Designing a minibinder against a cyanobacterial IS200-like transposase

The target is an IS200-like transposase protein from Cyanophyceae, or possibly one domain of it: MALWRLYYHLIWATKERQPLITCDRETQLYSYIIGKADELGSIIHAIGGVENHIHLVASIPPKLSISDFVQNIKGSSAHYLNHLSSEQDAFGWQRGYGVFSLVFLLLSQYILTFSYQVR

The starting binder is a helical miniprotein of 73 residues: DPYLGDQIAFLVKLGLAEARKQGMSDAEAKAFTRKFVEDQLRANGVELTPEIRKMLEEILEAGMKVRRAELAQ

In silico complex, binder last:
């Protein structure tokens, strides 16, 4: 039996696509985002990226807009990283984000097990 | 949309991963992945203009090169 679920693939970049997601920051950033998403009633199914942008696969409750979710995650995560260390480059996100709904039934379970689950 | 290329690259990666799981040939994997990405683009309101089709083919061909290199190992 095919299961229909709605998952968002979200992408956004660091300020000017600078390589601000260093190895030191990566684990802290991803752990923080997962916890923050949970506080917002959302689920991070996968998270990953490279030094200058991030990818999330997430479920967001209907009462929370995608833009509010993204603003909360971006604002709080940048604040968190900047508060952890004064000796690293200032952390900032670029304005905006990309979002796609992932709508094919046969791929929803695959996406949950395959992509952006780092660690 | 400054992230459209990133979305297409992600979808190509997903399509090729599924094609590999299903044991598809290179020709089958390419055709399957193209259709998969086109369907996702339409579902997300992206018109398949000549420019978008060109971007898809460039990203798909890059993904096929990676696939061929991985299968040759």
């Amino acid at each position: 039996m095919a299961l229909w679920r709605l998952y968002y693939h979200l992408i956004w970049a660091t300020k000017e696509r600078q390589p601000l997601i260093t190895c030191d920051r990566e684990t802290q950033l991803y752990s923080y985002i997962i916890g923050k998403a949970d506080e917002l009633g959302s689920i991070i199914h996968a998270i990953g990226g490279v030094e200058n942008h991030i990818h999330l696969v997430a479920s967001i409750p209907p009462k929370l807009s995608i833009s509010d979710f993204v603003q909360n995650i971006k604002g709080s995560s940048a604040h968190y990283l900047n508060h952890l260390s004064s000796e690293q480059d200032a952390f900032g996100w670029q304005r905006g984000y990309g979002v796609f709904s992932l709508v094919f039934l046969l791929l929803s379970q695959y996406i949950l097990t395959f992509s952006y689950q780092v660690r | 949309d400054p992230y459209l290329g990133d979305q297409i690259a992600f979808l190509v990666k997903l399509g090729l991963a599924e094609a590999r799981k299903q044991g598809m040939s290179d020709a089958e994997a390419k055709a399957f992945t193209r259709k998969f990405v086109e369907d996702q683009l339409r579902a997300n309101g992206v018109e398949l203009t000549p420019e978008i089709r060109k971007m898809l083919e460039e990203i798909l061909e890059a993904g096929m090169k990676v696939r061929r290199a991985e299968l040759a190992q």

The site combines strands, which carry target H9, I11, A13, F100 and S101, with loops, which carry target R17, Y97, L102, F104 and Y110. Binder helix 1 meets this surface through Y3, D6, Q7, F10, L11 and L14, while helix 2 rests against target F100, S101 and F104. All structures and binding outcomes here are computed predictions, and none has been measured. Each design is made from, and compared with, the best one so far, called the incumbent.

1. Q to R at position 7 and F to I at position 10, both in helix 1, make predicted binding much weaker. In the starting binder, Q7 hydrogen-bonds to target H9, and F10 lies against target H9 and L102. The variant cannot be placed reliably, so crowding by arginine and loss of the aromatic ring are only possible explanations.

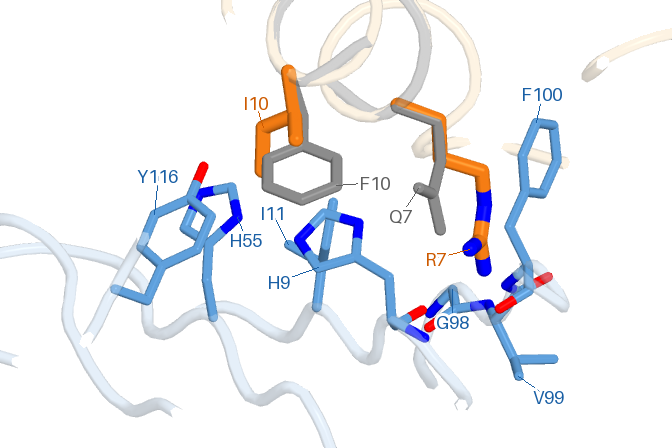
Q to R at 7 and F to I at 10 are overlaid on the earlier pose, with old side chains gray, new ones orange and target residues, including H9, I11 and F100, blue. Dashes in these pictures mark polar contacts in a single prediction; a bond that most other predictions lack is treated as absent in the text.

2. F to I at position 36 and Q to K at position 40 leave the design less likely to bind, by the model. Both original helix 2 residues touch target F104. A branched side chain and a positive charge may suit that ring less well, but there is no dependable pose to check.

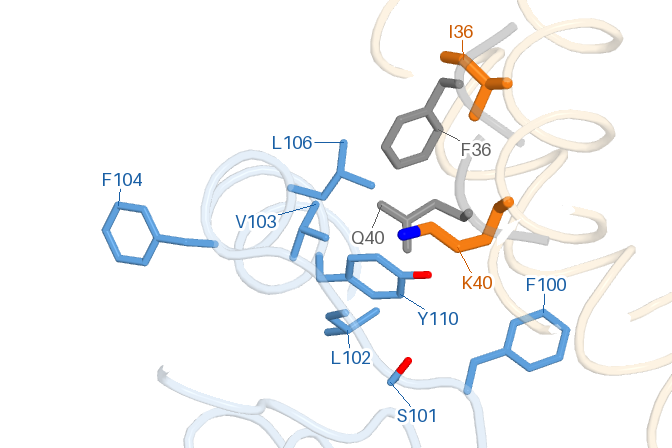
F to I at 36 and Q to K at 40 appear with target V103 and F104.

3. With L to Y at position 4 and N to M at position 44, predicted binding is weaker. On helix 2, methionine still touches target F100 but lacks asparagine's amide, and the hydrogen bond to the target S101 backbone disappears. On helix 1, Y4 finds no lasting partner. The binder shifts, and Y3 loses target I11, W12 and A13.

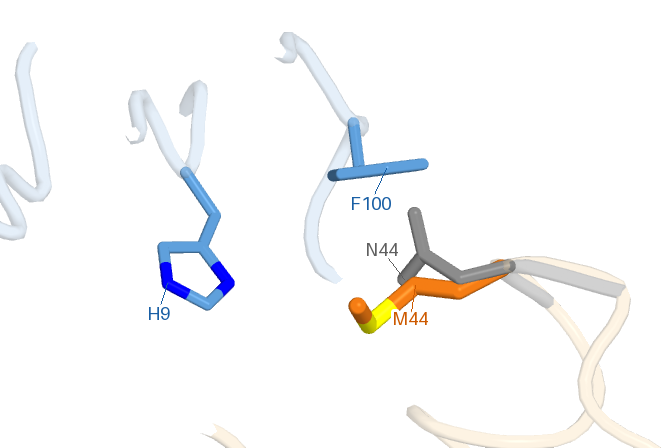
N to M at 44 is shown by target H9 and F100, with the old binder overlaid on the new pose.

4. F to I at position 10 and E to R at position 18 weaken predicted binding. No reliable pose emerges. Since E18 has no stable target contact in the incumbent, suspicion falls on position 10, where isoleucine may not reach target H9 and L102 as the flat ring does.

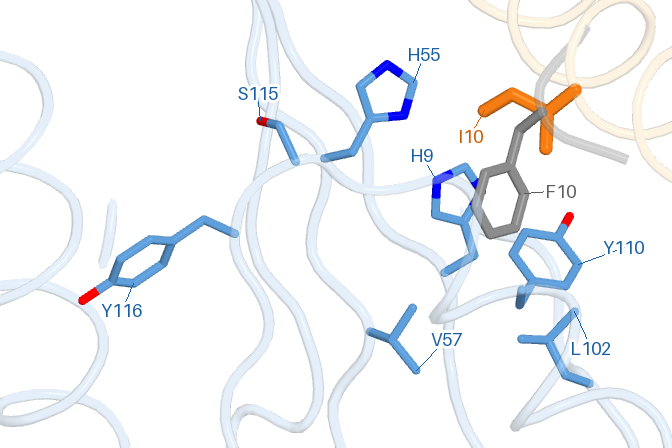
F to I at 10 is drawn among target H9, V57 and L102.

5. Q to H at position 7 and L to N at position 14 strengthen predicted binding, and both are carried forward. H7 keeps a hydrogen bond to target H9 and now packs against it, though the bond to its backbone goes. Further along helix 1, N14 retains target Y110 and adds F114, while binder F10 gains target V57. Either substitution could account for the gain.

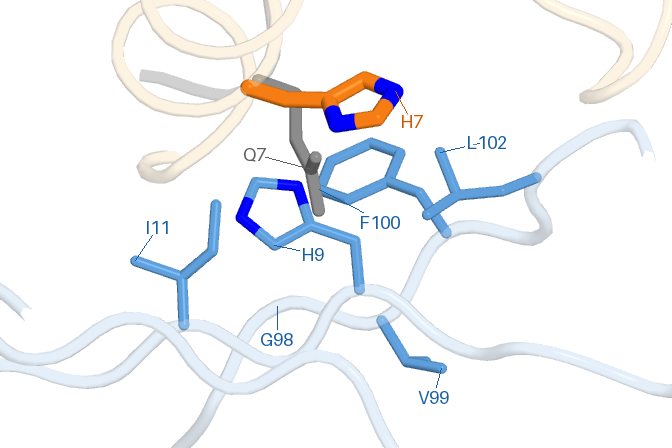
Q to H at 7 is shown with target H9, I11 and F100.

6. K to E at position 13 and E to Q at position 18 leave predicted binding about level, so the incumbent stays. Position 13 only grazes the target with either charge, which may explain the tolerance. Q18 gives up target Q109 and Y110, while in the shifted pose binder H7 picks up target I11 and V99.

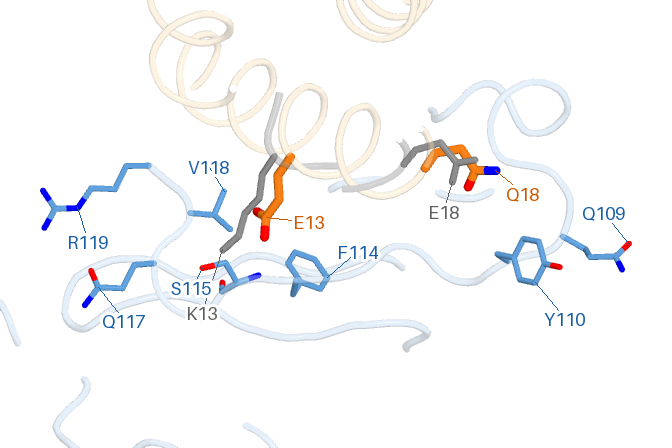
K to E at 13 and E to Q at 18 appear with target Q109, Y110, S115 and Q117.

7. D to W at position 6 and K to R at position 13 make the design more likely to bind, by the model, and it becomes the incumbent. W6 gives up aspartate's salt bridge to target R17 but spreads over target I11, A13, R17 and H53. Broad packing may be worth more here than the charge pair, although R13 also gains a contact, with target Y116.

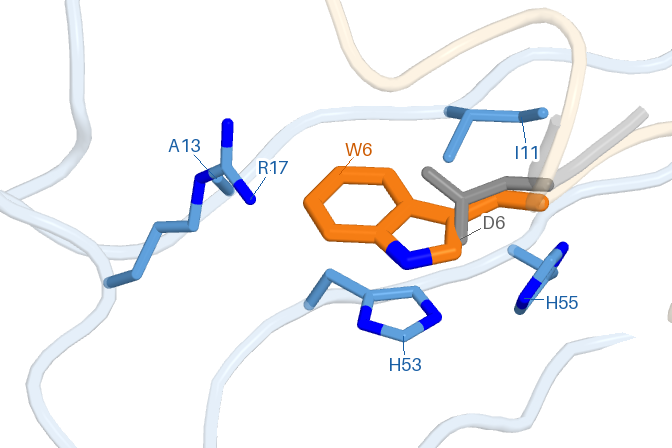
D to W at 6 is drawn beside target I11, A13, R17 and H53.

8. After W to E at position 6 and H to E at position 7, predicted binding is far weaker. E6 restores the salt bridge to target R17 but loses target A13. E7 still hydrogen-bonds to target H9 but no longer packs against it, and the binder moves. Polar bonds apparently do not compensate for removing the rings, and adjacent carboxylates may be costly to shield from water.

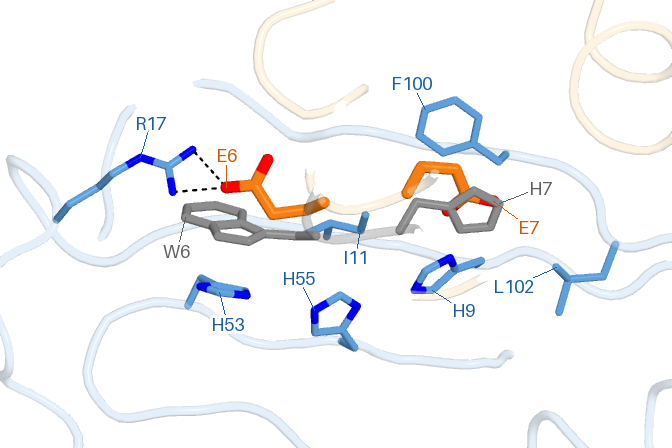
W to E at 6 and H to E at 7 are shown with target H9, R17 and F100.

9. Y to F at position 3 and W to E at position 6 lower the modelled likelihood of binding. Without the hydroxyl, F3 loses the hydrogen bond to the target Y97 backbone, though it adds target W12 and A13. E6 again trades tryptophan's packing for a salt bridge to target R17. Either loss could matter.

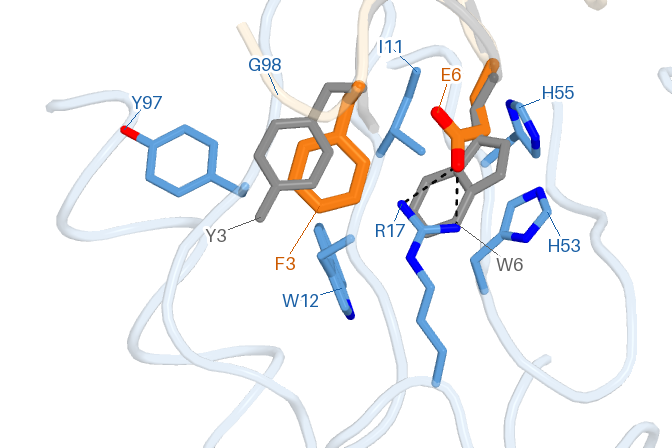
Y to F at 3 and W to E at 6 appear with target I11, R17 and Y97.

10. H to L at position 7 and Q to W at position 40 make binding far less likely, by the model. In the incumbent, H7 hydrogen-bonds to target H9, and Q40 to the target V103 backbone. Leucine's side chain cannot form such a bond and tryptophan may be too bulky for the loop, but the variant has no trustworthy pose to confirm this.

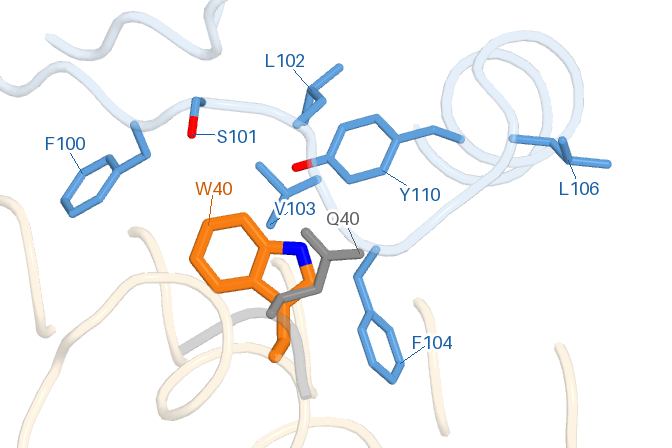
Q to W at 40 is drawn with target S101, L102, V103 and F104.

11. With H to Y at position 7 and K to N at position 21, predicted binding weakens. Y7 lies against target H9, I11 and F100 without the hydrogen bond to H9, suggesting that a ring alone is not enough. The pose changes, and binder F10 leaves target V57. N21, far along helix 1, only brushes target Q109.

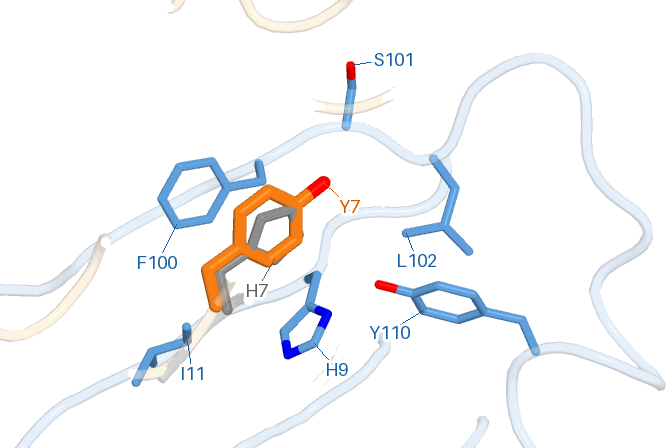
H to Y at 7 is shown among target H9, I11 and F100.

12. L to Y at position 11 and A to T at position 17 give weaker predicted binding. Y11 reaches target F100 and L102, where leucine only skims L102, and T17 makes no stable contact. The larger ring may displace helix 1, since binder P2 loses target R17 and binder Y3 loses target F100. A local gain can cost contacts elsewhere.

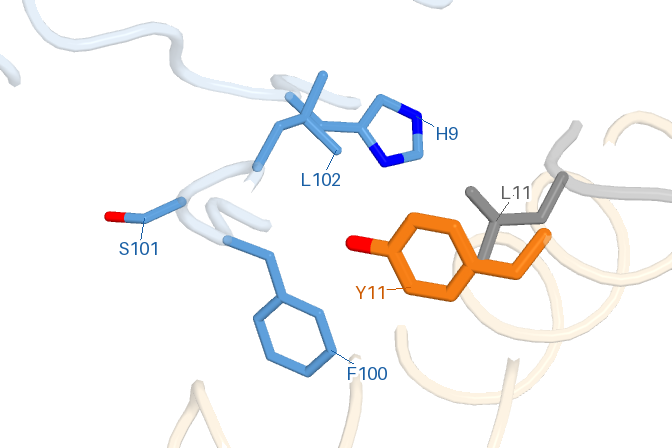
L to Y at 11 appears beside target F100 and L102.

13. R to L at position 13 and E to W at position 18 make little difference to predicted binding, and neither is kept. Position 13 exchanges target Y116 for F114, and position 18 exchanges target Y110 for L106. Extra hydrophobic surface on this stretch of helix 1 seems to change partners without adding a benefit.

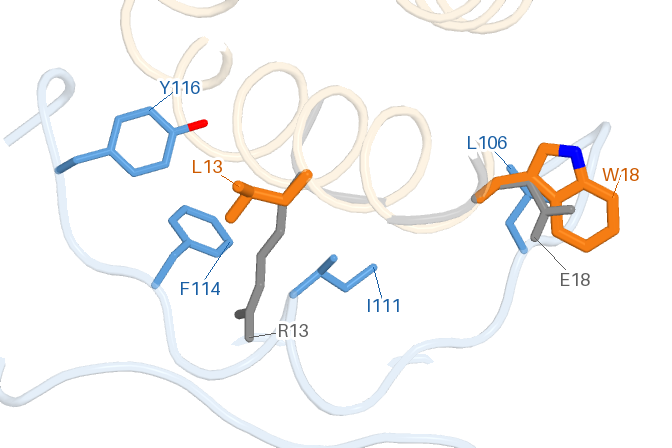
R to L at 13 and E to W at 18 appear with target L106, F114 and Y116, with the old binder overlaid on the new pose.

14. F to S at position 10 and K to T at position 21 leave the design less likely to bind, by the model. F10 sits against target H9, V57, L102 and F114, whereas small, polar serine hardly reaches the surface. T21 gains a hydrogen bond to target Q109 in the altered pose, apparently too little to offset the lost packing.

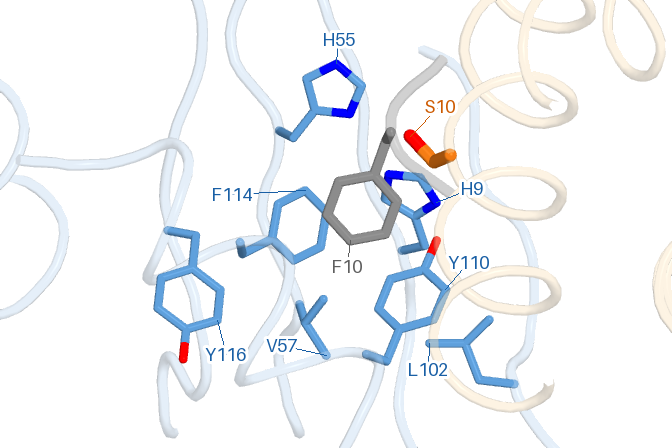
F to S at 10 is drawn with target H9, V57, L102 and F114.

15. With F to M at position 36 and V to T at position 37, predicted binding is stronger, and both helix 2 substitutions enter the incumbent. By this stage F36 has no stable contact, while flexible M36 reaches target L105. Position 37 has no lasting partner before or after. The binder resettles, bringing F10 onto target Y110 and L112 and R13 onto target I111, so the benefit may be partly indirect.

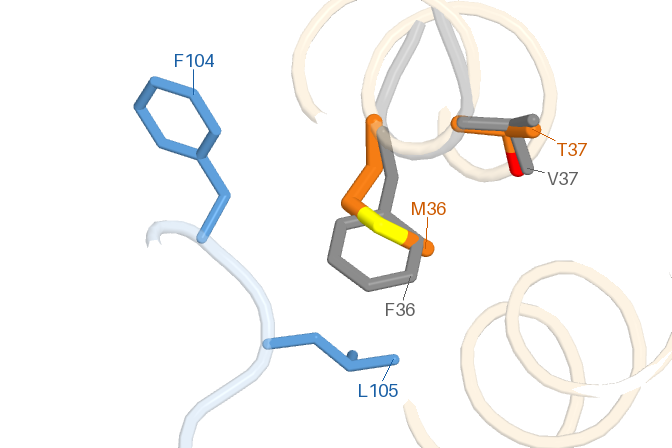
F to M at 36 and V to T at 37 appear with target F104 and L105, with the old binder overlaid on the new pose.

16. A to I at position 17 and N to E at position 44 reduce the modelled chance of binding. Position 17 remains at the fringe of the interface. E44 keeps target F100 but loses asparagine's hydrogen bonds to target S101, and the pose shifts. Methionine also loses S101 in design 3, which suggests that a short amide suits this spot.

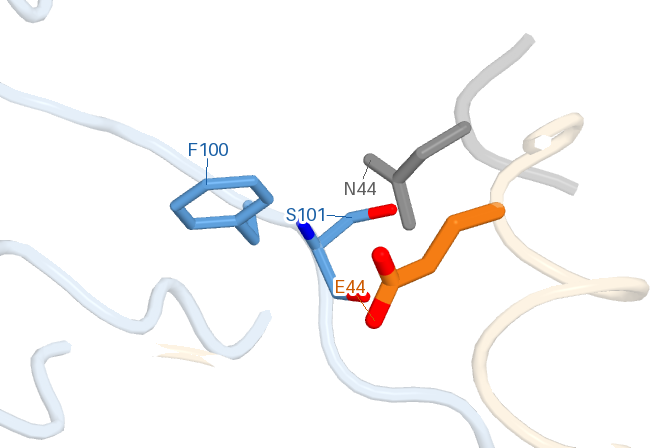
N to E at 44 is shown next to target F100 and S101.

17. Y to W at position 3 and M to R at position 36 weaken predicted binding. W3 covers more surface, adding target W12, A13 and G96, while R36 touches target F104 in place of L105. As the binder moves, F10 loses target L112 and R13 loses target I111 and F114. These loop contacts may outweigh what the larger ring gains.

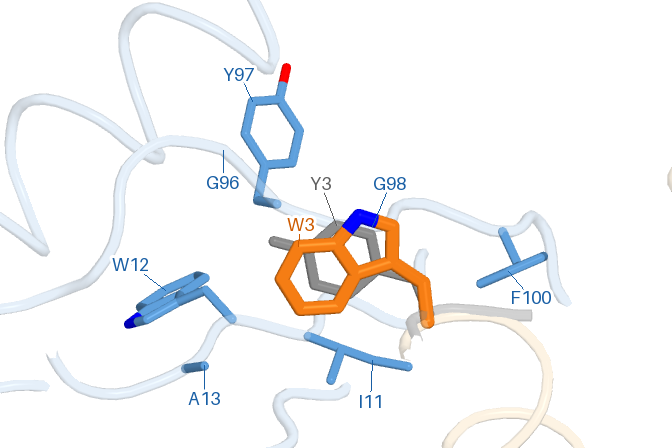
Y to W at 3 is drawn among target I11, W12, A13 and Y97.

18. N to W at position 14 and D to W at position 39 make predicted binding much weaker. N14 nestles against target L107, Y110 and I111 and hydrogen-bonds to the I111 backbone. W14 forfeits these for target L102 and F114, while position 39 on helix 2 moves from target F104 to V103. The added bulk probably disturbs the fit against the loop.

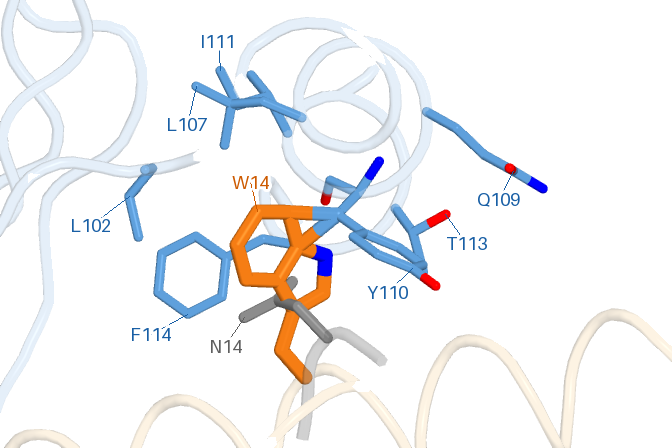
N to W at 14 appears with target L107, Y110, I111 and F114.

19. After W to Y at position 6 and F to A at position 10, the design is far less likely to bind, by the model. Y6 keeps most of tryptophan's partners and hydrogen-bonds to target R17. A10 merely grazes target H9 and Y110, losing V57, L102, L112 and F114. The missing ring at position 10 is the likelier cause, though it is not tested alone.

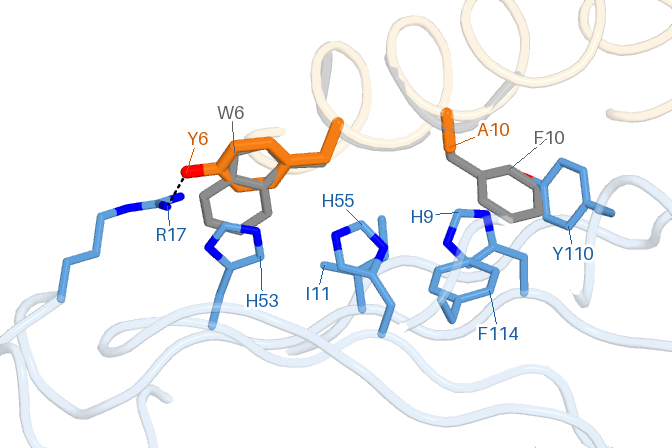
W to Y at 6 and F to A at 10 are shown with target H9, R17, H53 and Y110.

Design 15 is the best overall, with a confidently modelled interface and far stronger predicted binding than the start. It carries W6, H7, R13, N14, M36 and T37: DPYLGWHIAFLVRNGLAEARKQGMSDAEAKAFTRKMTEDQLRANGVELTPEIRKMLEEILEAGMKVRRAELAQ

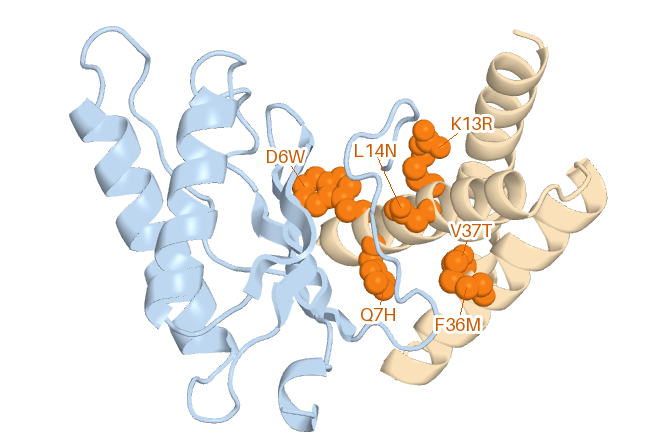
The final complex shows the target in pale blue and the binder in pale orange, with side chains that differ from the start as orange spheres.

What the predictions favor must be inferred from paired substitutions, so no single residue's contribution is isolated. On helix 1, they favor rings against the target's strands and nearby loops. F10 has the most consistent support: it joins target H9 and V57 to the hydrophobic loop residues, and every design with isoleucine, serine or alanine there fares worse. Position 6 favors broad tryptophan packing around target I11 and R17 over an acidic side chain. Position 7 favors histidine, which both packs against and hydrogen-bonds to target H9, and position 3 favors tyrosine beside target Y97 and F100.

Where the target offers backbone, the predictions favor amides: N14 at target I111, Q40 along target S101 and V103 to L105, and N44 at target S101. Binder M36 adds nonpolar contact with target L105. On helix 3, I59, A62 and V66 meet target Y116, although their importance is untested. Binder positions 13 and 18 appear more tolerant. The predictions argue against shrinking F10, replacing those amides with bulky or charged groups, and enlarging a side chain for a local contact at the expense of the fit along the rest of helix 1.